Editing a helical minibinder against a Halodesulfovibrio anti-sigma factor antagonist

Target sequence: MKVTFEKKGVVGMLHADGSLDASTAQQFEVLCMEHIDEMALKIVINFEKVSYISSAGLRSILILMKKVKMKQGELVFANLSSTVYDVFKISGFISILRIEDSLQDAITSLEA

Starting binder sequence: SEEEEEEEEERELIDEILEVRARVRQIADDEKREKLLGRLRKILMGIVDGDIPLEELEEALEAVEAELN

Predicted starting complex, target first:
Amino acid sequence: MKVTFEKKGVVGMLHADGSLDASTAQQFEVLCMEHIDEMALKIVINFEKVSYISSAGLRSILILMKKVKMKQGELVFANLSSTVYDVFKISGFISILRIEDSLQDAITSLEA
Amino acid sequence: SEEEEEEEEERELIDEILEVRARVRQIADDEKREKLLGRLRKILMGIVDGDIPLEELEEALEAVEAELN
């Protein structure tokens, strides 16, 4: 699991690359929080290269959402594959997460 | 430490919610299933919002789980 960071205006973008499973979920969480702790409070996580998510990954998503909210930040997920979207739907996460189809839509949503 | 114990307890609670949710999804009665799924969604939102004590969320989950027996 790799997470890279870039900034576009006031929005921080995190690009996740790899599967979110029991062996990677905690690393993903730590890497995201390192950038969030040091950067803007308006965050997009790009899931374009995330092909799979397990229950351990879902746990890390919830914890990440809570931690960002504690800093009074905003978190939006973008570019979900149909596989990952279906996992979020089955788990009941769709009504909890902020999801946009593209990075640009996610950025626009955070700038409003 | 107290902070480390609370974080571990929260992670365990999230795992339990997801396990109970998987069992609830198997309920044949549509009305009962949707009611319990709604309660689980509220518990998940309570974790994200962080404004509800963890013990209270645990009690809410136990009440849902009791409906499965």

The target is an anti-sigma factor antagonist from Halodesulfovibrio, and the binder is a 69-residue design with three helices. The site centres on a helical stretch of the target where hydrophobic Leu62, Ile63 and Met65 lie among basic Arg59, Lys66, Lys67 and Lys69. Glu29 sits to one side, and a helix and loop running from Ile90 to Ile96 to the other. The structures and the changes in binding described here are all predictions, not measurements.

At the start, the binder's first helix lays Ile14 against target Arg59, Leu62 and Ile63, while its Glu10, Arg11 and Asp15 form salt bridges with target Lys66, Glu29 and Arg59, respectively. Its second helix covers target Met65 and Ile96. Each trial edits the best design so far, which I call the reference. Edited residues always belong to the binder.

Leu44 to Tyr, applied to the second helix, yields a binder predicted to be tighter. The leucine touches only target Ile96. The tyrosine keeps that contact, reaches target Leu62, Gly92 and Phe93, and hydrogen bonds to the backbone of target Ser91. A ring with a polar tip seems to suit a hydrophobic patch with exposed backbone at its edge. This becomes the reference.

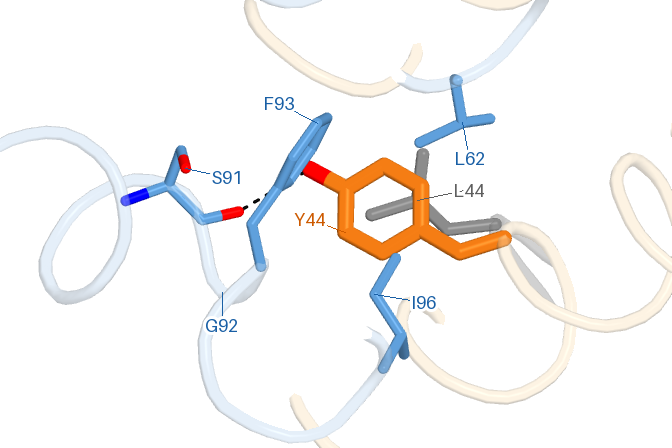
Leu44 to Tyr beside target Leu62, Ser91, Gly92, Phe93 and Ile96, with the old side chain gray, the new one orange and target residues blue, as in all the close-ups. Each close-up shows one of several predicted models, with close polar atoms joined by dashes; the text goes by what most predictions agree on, which may be fewer bonds.

Glu10 to Gly, in the first helix, weakens predicted affinity. The glutamate lies against target Ile63 and Lys66 and forms a salt bridge with the lysine, whereas glycine makes no lasting contact. Losing those interactions probably matters, and glycine also tends to destabilize helices. Glu10 stays.

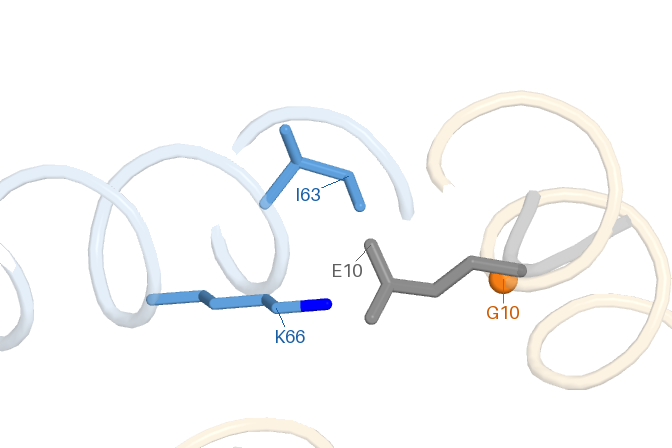
Glu10 to Gly, with target Ile63 and Lys66.

Relative to the reference, a variant combining Arg25 to Lys, Arg41 to Leu and Asp49 to Ile is predicted to bind far worse. In the reference, first-helix Arg25 rests on target Ile90. On the second helix, Arg41 hydrogen bonds to target Ser95 and touches Ile96, and Asp49 pairs with target Lys69. The variant cannot be placed reliably on the target, so its contacts are unknown and no single edit can be blamed. All three are dropped.

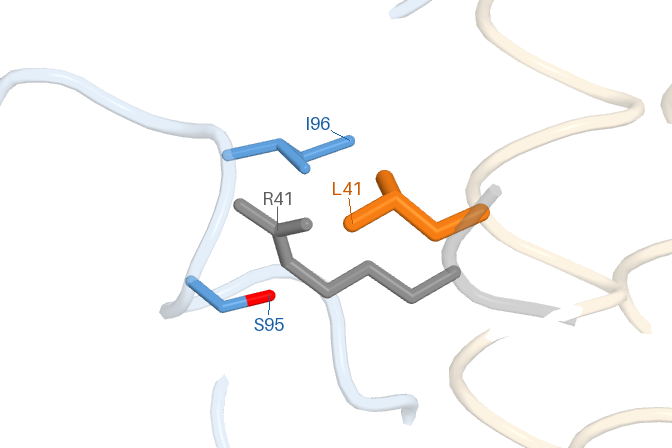
Arg41 to Leu, with target Ser95 and Ile96.

Next comes Glu10 to Gln, and computed binding is essentially unaffected. Glutamine still lies against target Lys66 and trades the salt bridge for a hydrogen bond, though it no longer touches target Ile63. Binder Arg11 also moves off target Arg59, a like charge. Taken with the glycine result, this suggests that a long polar side chain matters more here than the charge itself. The reference keeps Glu10.

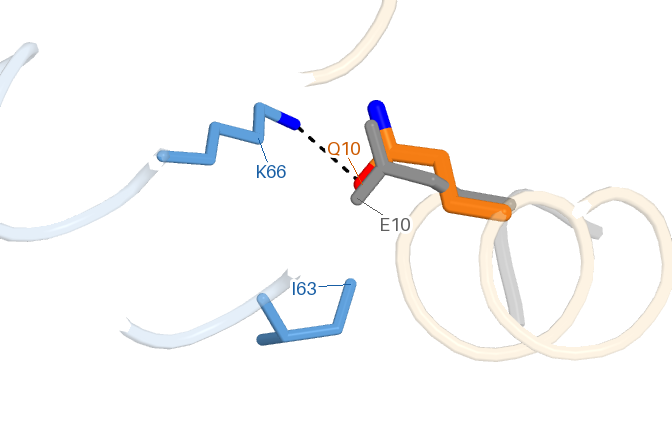
Glu10 to Gln, with target Ile63 and Lys66.

Arg21 to Phe, in the first helix, gives a binder modelled as tighter. The arginine hydrogen bonds to the backbone of target Ile90 and Ser91. Phenylalanine gives that up and lies against target Ser91 and Gly92, where the glycine leaves room for a flat ring. Meanwhile, binder Leu18 gains contact with target Phe93, and binder Arg25 takes over hydrogen bonding to the Ile90 backbone. The gain may come from this whole rearrangement, and Phe21 is carried forward.

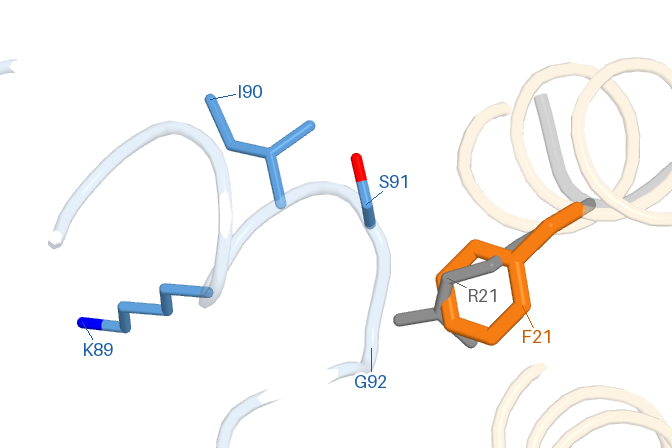
Arg21 to Phe, with target Lys89, Ile90, Ser91 and Gly92.

Glu6 to Tyr, Val48 to Ile and Glu59 to Arg together improve predicted affinity. In the first helix, Tyr6 hydrogen bonds to target Lys66, where the glutamate has no lasting contact. In the second, Ile48 keeps the valine's contact with target Met65 and extends to Leu62. Binder position 59, on the third helix, stays clear of the target either way. The new contacts are plausible contributors, but the credit cannot be divided. All three edits enter the reference.

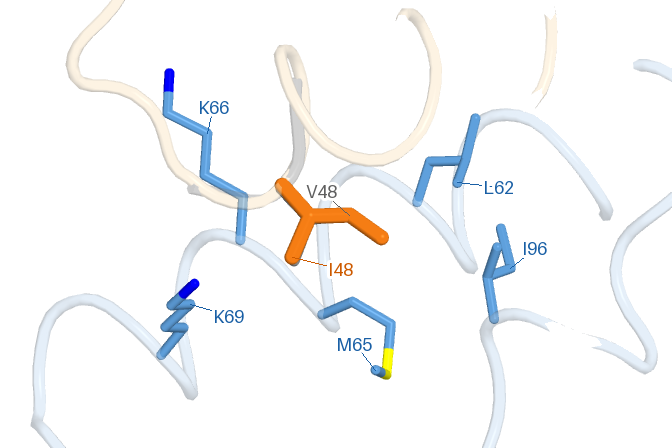
Val48 to Ile, with target Leu62, Met65, Lys66, Lys69 and Ile96.

Compared with this new reference, the Arg41 to Lys variant is expected to bind about the same. By now the arginine only grazes target Gly92 and Ser95, and the lysine settles against Gly92. Swapping one flexible cation for another at the rim seems to matter little, and Arg41 stays.

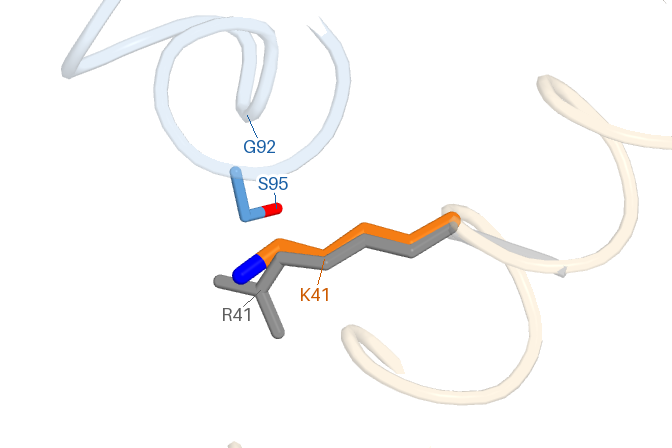
Arg41 to Lys, with target Gly92 and Ser95.

With Asp49 to Asn, modelled binding is about unchanged. The salt bridge to target Lys69 becomes a hydrogen bond to the same residue. As at binder position 10, a neutral amide appears able to stand in for an acid facing a lysine. The edit is not kept.

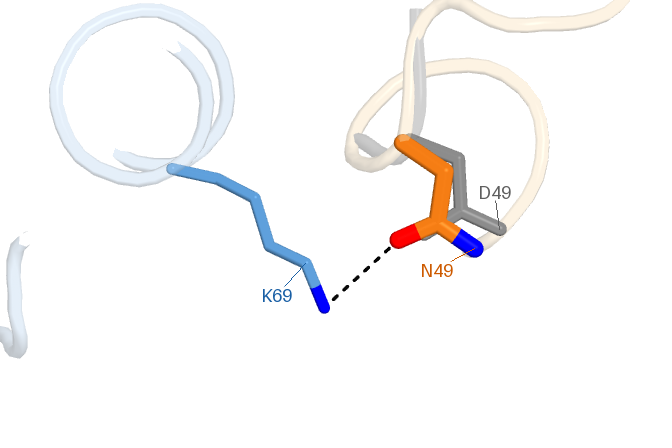
Asp49 to Asn, with target Lys69.

Tyr44 to Leu, restoring the starting residue, yields a binder predicted to be much looser. Leucine still touches target Leu62, Phe93 and Ile96, but loses the Gly92 contact and the hydrogen bond to the Ser91 backbone. New contacts from binder Arg41 to target Ile96 and binder Ile48 to target Lys69 do not make up for it. The tyrosine's reach toward the loop looks important, and it stays.

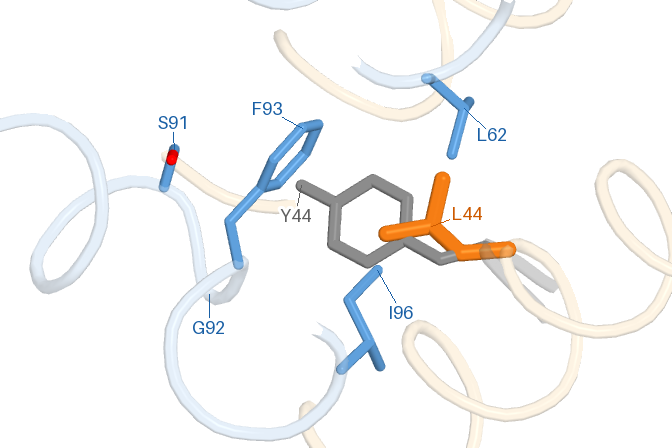
Tyr44 to Leu, with target Leu62, Ser91, Gly92, Phe93 and Ile96.

Glu3 to Ala leaves predicted affinity about where it is. This position is near the beginning of the first helix, and neither side chain holds any contact with the target. The reference is unchanged.

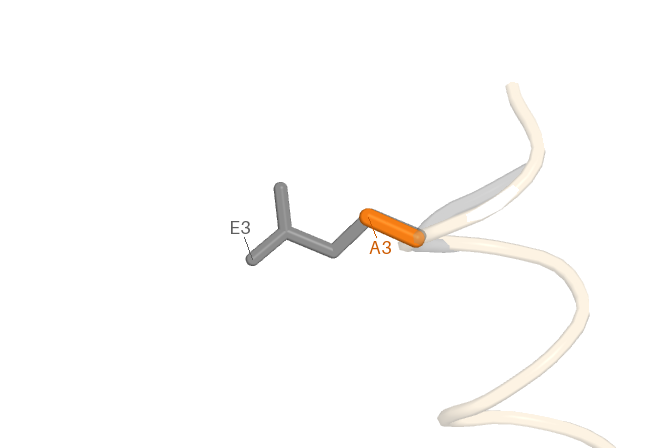
Glu3 to Ala, with no target residue near enough to draw.

Against the reference, the Ile48 to Leu variant is predicted to bind worse. Leucine keeps the contacts with target Leu62 and Met65 and adds Lys66 and Ile96, so the contacts alone do not explain the loss. Isoleucine's branch near the backbone may simply fit this spot better, and touching more residues need not mean better packing. Ile48 stays.

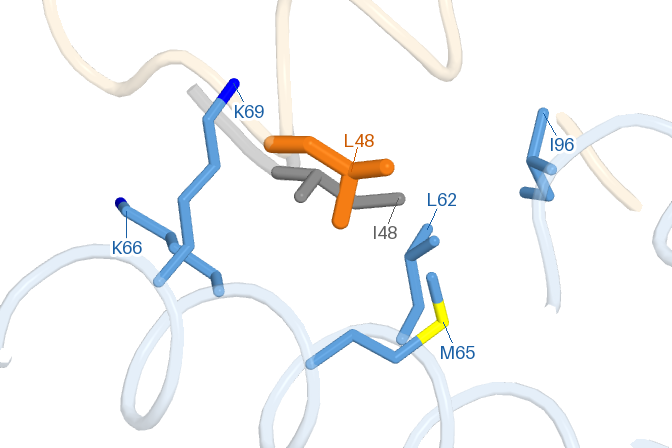
Ile48 to Leu, with target Leu62, Met65, Lys66, Lys69 and Ile96.

Here Arg41 to Lys, Met45 to Leu and Asp49 to Asn are combined on the second helix, and computed binding hardly moves. Lys41 skims target Gly92 and Ser95 as the arginine does, Leu45 takes over the methionine's contact with target Ile96, and Asn49 hydrogen bonds to target Lys69 in place of the salt bridge. Each roughly preserves the old residue's role, and none is adopted.

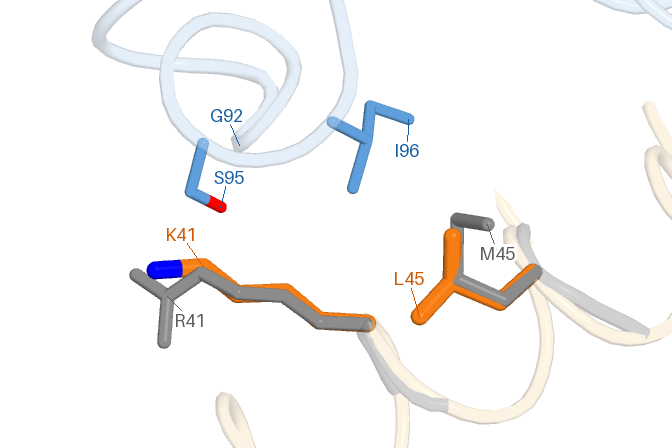
Arg41 to Lys and Met45 to Leu, with target Gly92, Ser95 and Ile96.

Phe21 to Tyr, Ile48 to Phe and Gly50 to Phe, applied together, yield a far looser binder by prediction. In the reference, Phe21 lies on target Ser91 and Gly92, Ile48 on target Leu62 and Met65, and Gly50, in the loop after the second helix, just brushes target Lys66. The variant has no dependable bound arrangement. All three edits add bulk, so crowding is a reasonable guess, but the cause is not isolated. They are discarded.

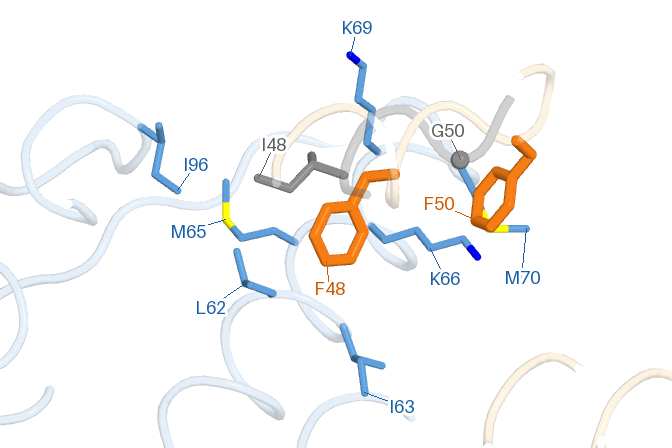
Ile48 to Phe and Gly50 to Phe, with the variant laid onto the earlier design's pose beside target Leu62, Ile63, Met65, Lys66, Lys69, Met70 and Ile96.

Glu16 to Arg leaves the expected affinity much as it is. Although this first-helix position is close in sequence to interface residues, neither side chain engages the target, which probably explains why reversing the charge is tolerated. Glu16 stays.

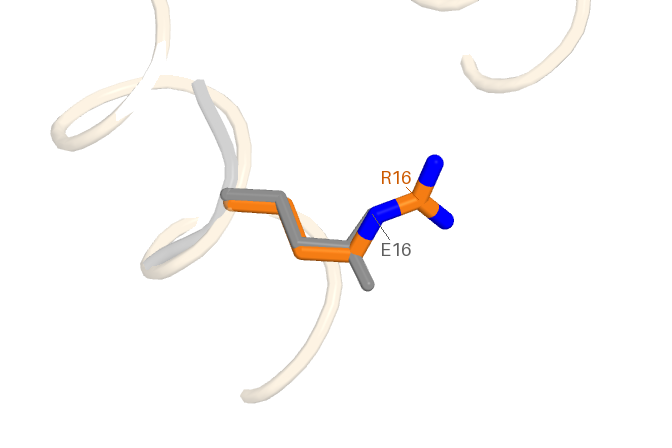
Glu16 to Arg, with no target residue near enough to draw.

Relative to the reference, the Tyr44 to Glu variant is expected to bind worse. Glutamate touches target Phe93 and Ile96 but loses Leu62, Gly92 and the Ser91 backbone hydrogen bond, while binder Arg25 gains a hydrogen bond to the backbone of target Lys89. Like leucine, it seems unable to span the patch as tyrosine does, though the contacts do not explain why leucine costs more. Tyr44 is retained.

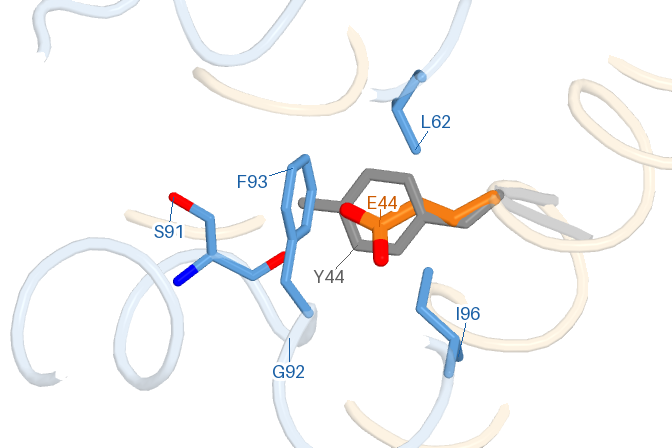
Tyr44 to Glu, with target Leu62, Ser91, Gly92, Phe93 and Ile96.

The next trial joins Glu10 to Leu, Tyr44 to Phe and Ile47 to His, and predicted binding is greatly diminished. Leu10 lies against target Ile63 and Lys66 without the salt bridge. Phe44 keeps target Leu62, Phe93 and Ile96 but loses Gly92 and the Ser91 hydrogen bond. On the second helix, His47 makes a backbone hydrogen bond with target Lys66, which the isoleucine only grazes, and binder Tyr6 loses its bond to that lysine. The missing tyrosine hydroxyl is one suspect, but these edits cannot be separated. None is kept.

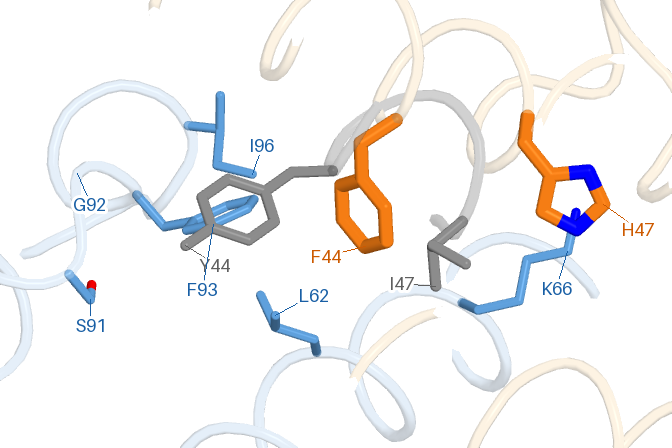
Tyr44 to Phe and Ile47 to His, with target Leu62, Lys66, Ser91, Gly92, Phe93 and Ile96.

Arg11 to Phe, in the first helix, sharply weakens predicted affinity. The ring still lies against target Arg59 and Ile63, but the salt bridge to target Glu29 is gone. Further along, binder Leu18 leaves target Phe93 and binder Arg25 loses its hydrogen bond to target Ile90. Arginine sits near the like charges of target Arg59 and Lys67, yet its link to Glu29 appears to outweigh that and may help position the helix. Arg11 stays.

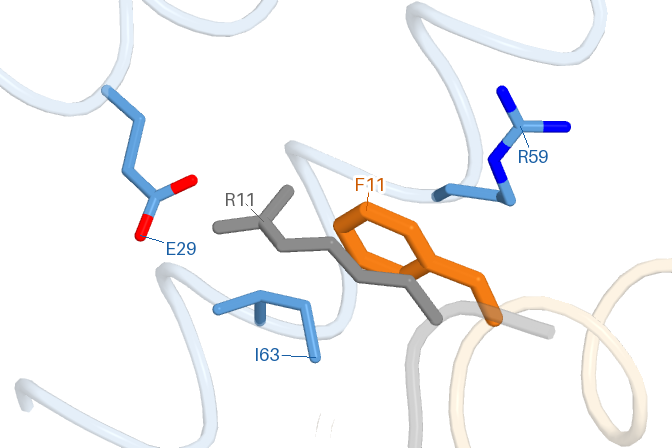
Arg11 to Phe, with target Glu29, Arg59 and Ile63.

Set against the reference, the Arg41 to Glu variant is predicted to bind about equally well. The glutamate hydrogen bonds to target Ser95, where the arginine has only glancing contact with Gly92 and Ser95. Since lysine and glutamate both match arginine, charge seems unimportant at this rim position. The reference stands.

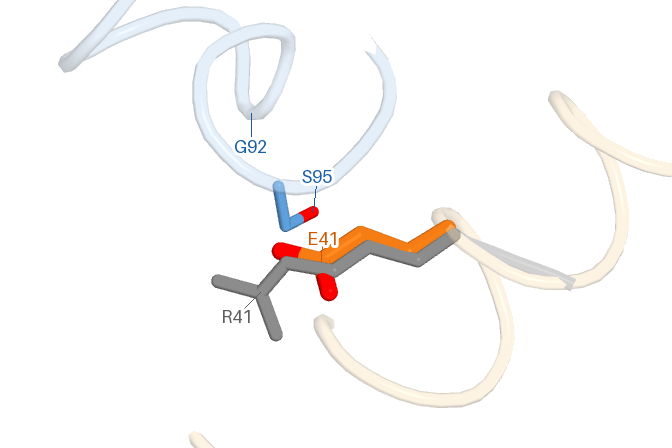
Arg41 to Glu, with target Gly92 and Ser95.

With Arg11 to Tyr, Tyr44 to Phe and Gly50 to Glu, computed binding falls a long way. No trustworthy complex emerges, so the new contacts are unknown. The edits remove the charge that pairs with target Glu29 and the hydroxyl that can reach the target Ser91 backbone, and add a side chain to the loop near target Lys66. The loss fits earlier results at binder positions 11 and 44, but cannot be assigned to one edit. All are dropped.

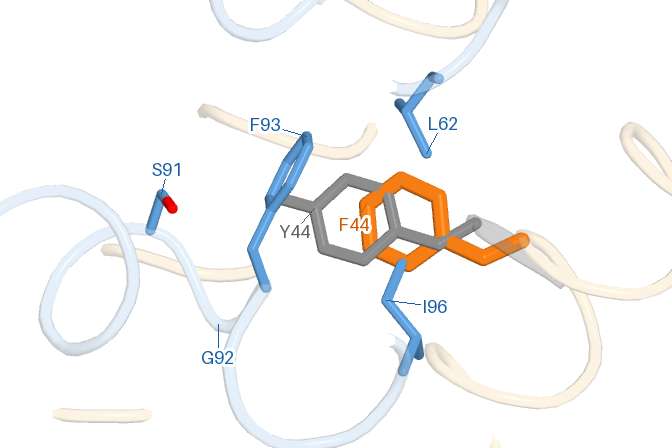
Tyr44 to Phe, with target Leu62, Ser91, Gly92, Phe93 and Ile96.

The best design overall carries Glu6 to Tyr, Arg21 to Phe, Leu44 to Tyr, Val48 to Ile and Glu59 to Arg. It is predicted to bind far better than the start, and its interface is modelled with confidence.

Final binder sequence: SEEEEYEEEERELIDEILEVFARVRQIADDEKREKLLGRLRKIYMGIIDGDIPLEELERALEAVEAELN

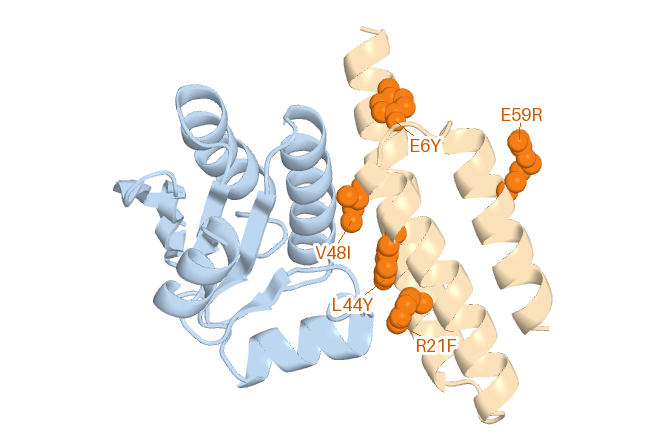
The final complex, with the target pale blue, the binder pale orange and the side chains that differ from the start as orange spheres.

For this target, the predictions favor aromatic side chains against the region around Ser91, Gly92 and Phe93. The best support is for binder Tyr44, which covers the hydrophobic patch and hydrogen bonds to the backbone beside it, followed by binder Phe21. They also favor arginine at binder position 11 facing target Glu29, and isoleucine over leucine at binder position 48 against target Leu62 and Met65. Binder Ile14, Asp15 and Leu18 belong to the modelled interface too, but are never varied, and the contribution of Tyr6 is not isolated.

Facing target Lys66 and Lys69, either an acid or its amide serves in the model at binder positions 10 and 49. Binder positions 3, 16 and 41 tolerate the single edits tried. The predictions argue against glycine at 10, phenylalanine at 11, and leucine or glutamate at 44. They also counsel caution with added bulk around binder positions 48 and 50, although that evidence comes only from combined edits.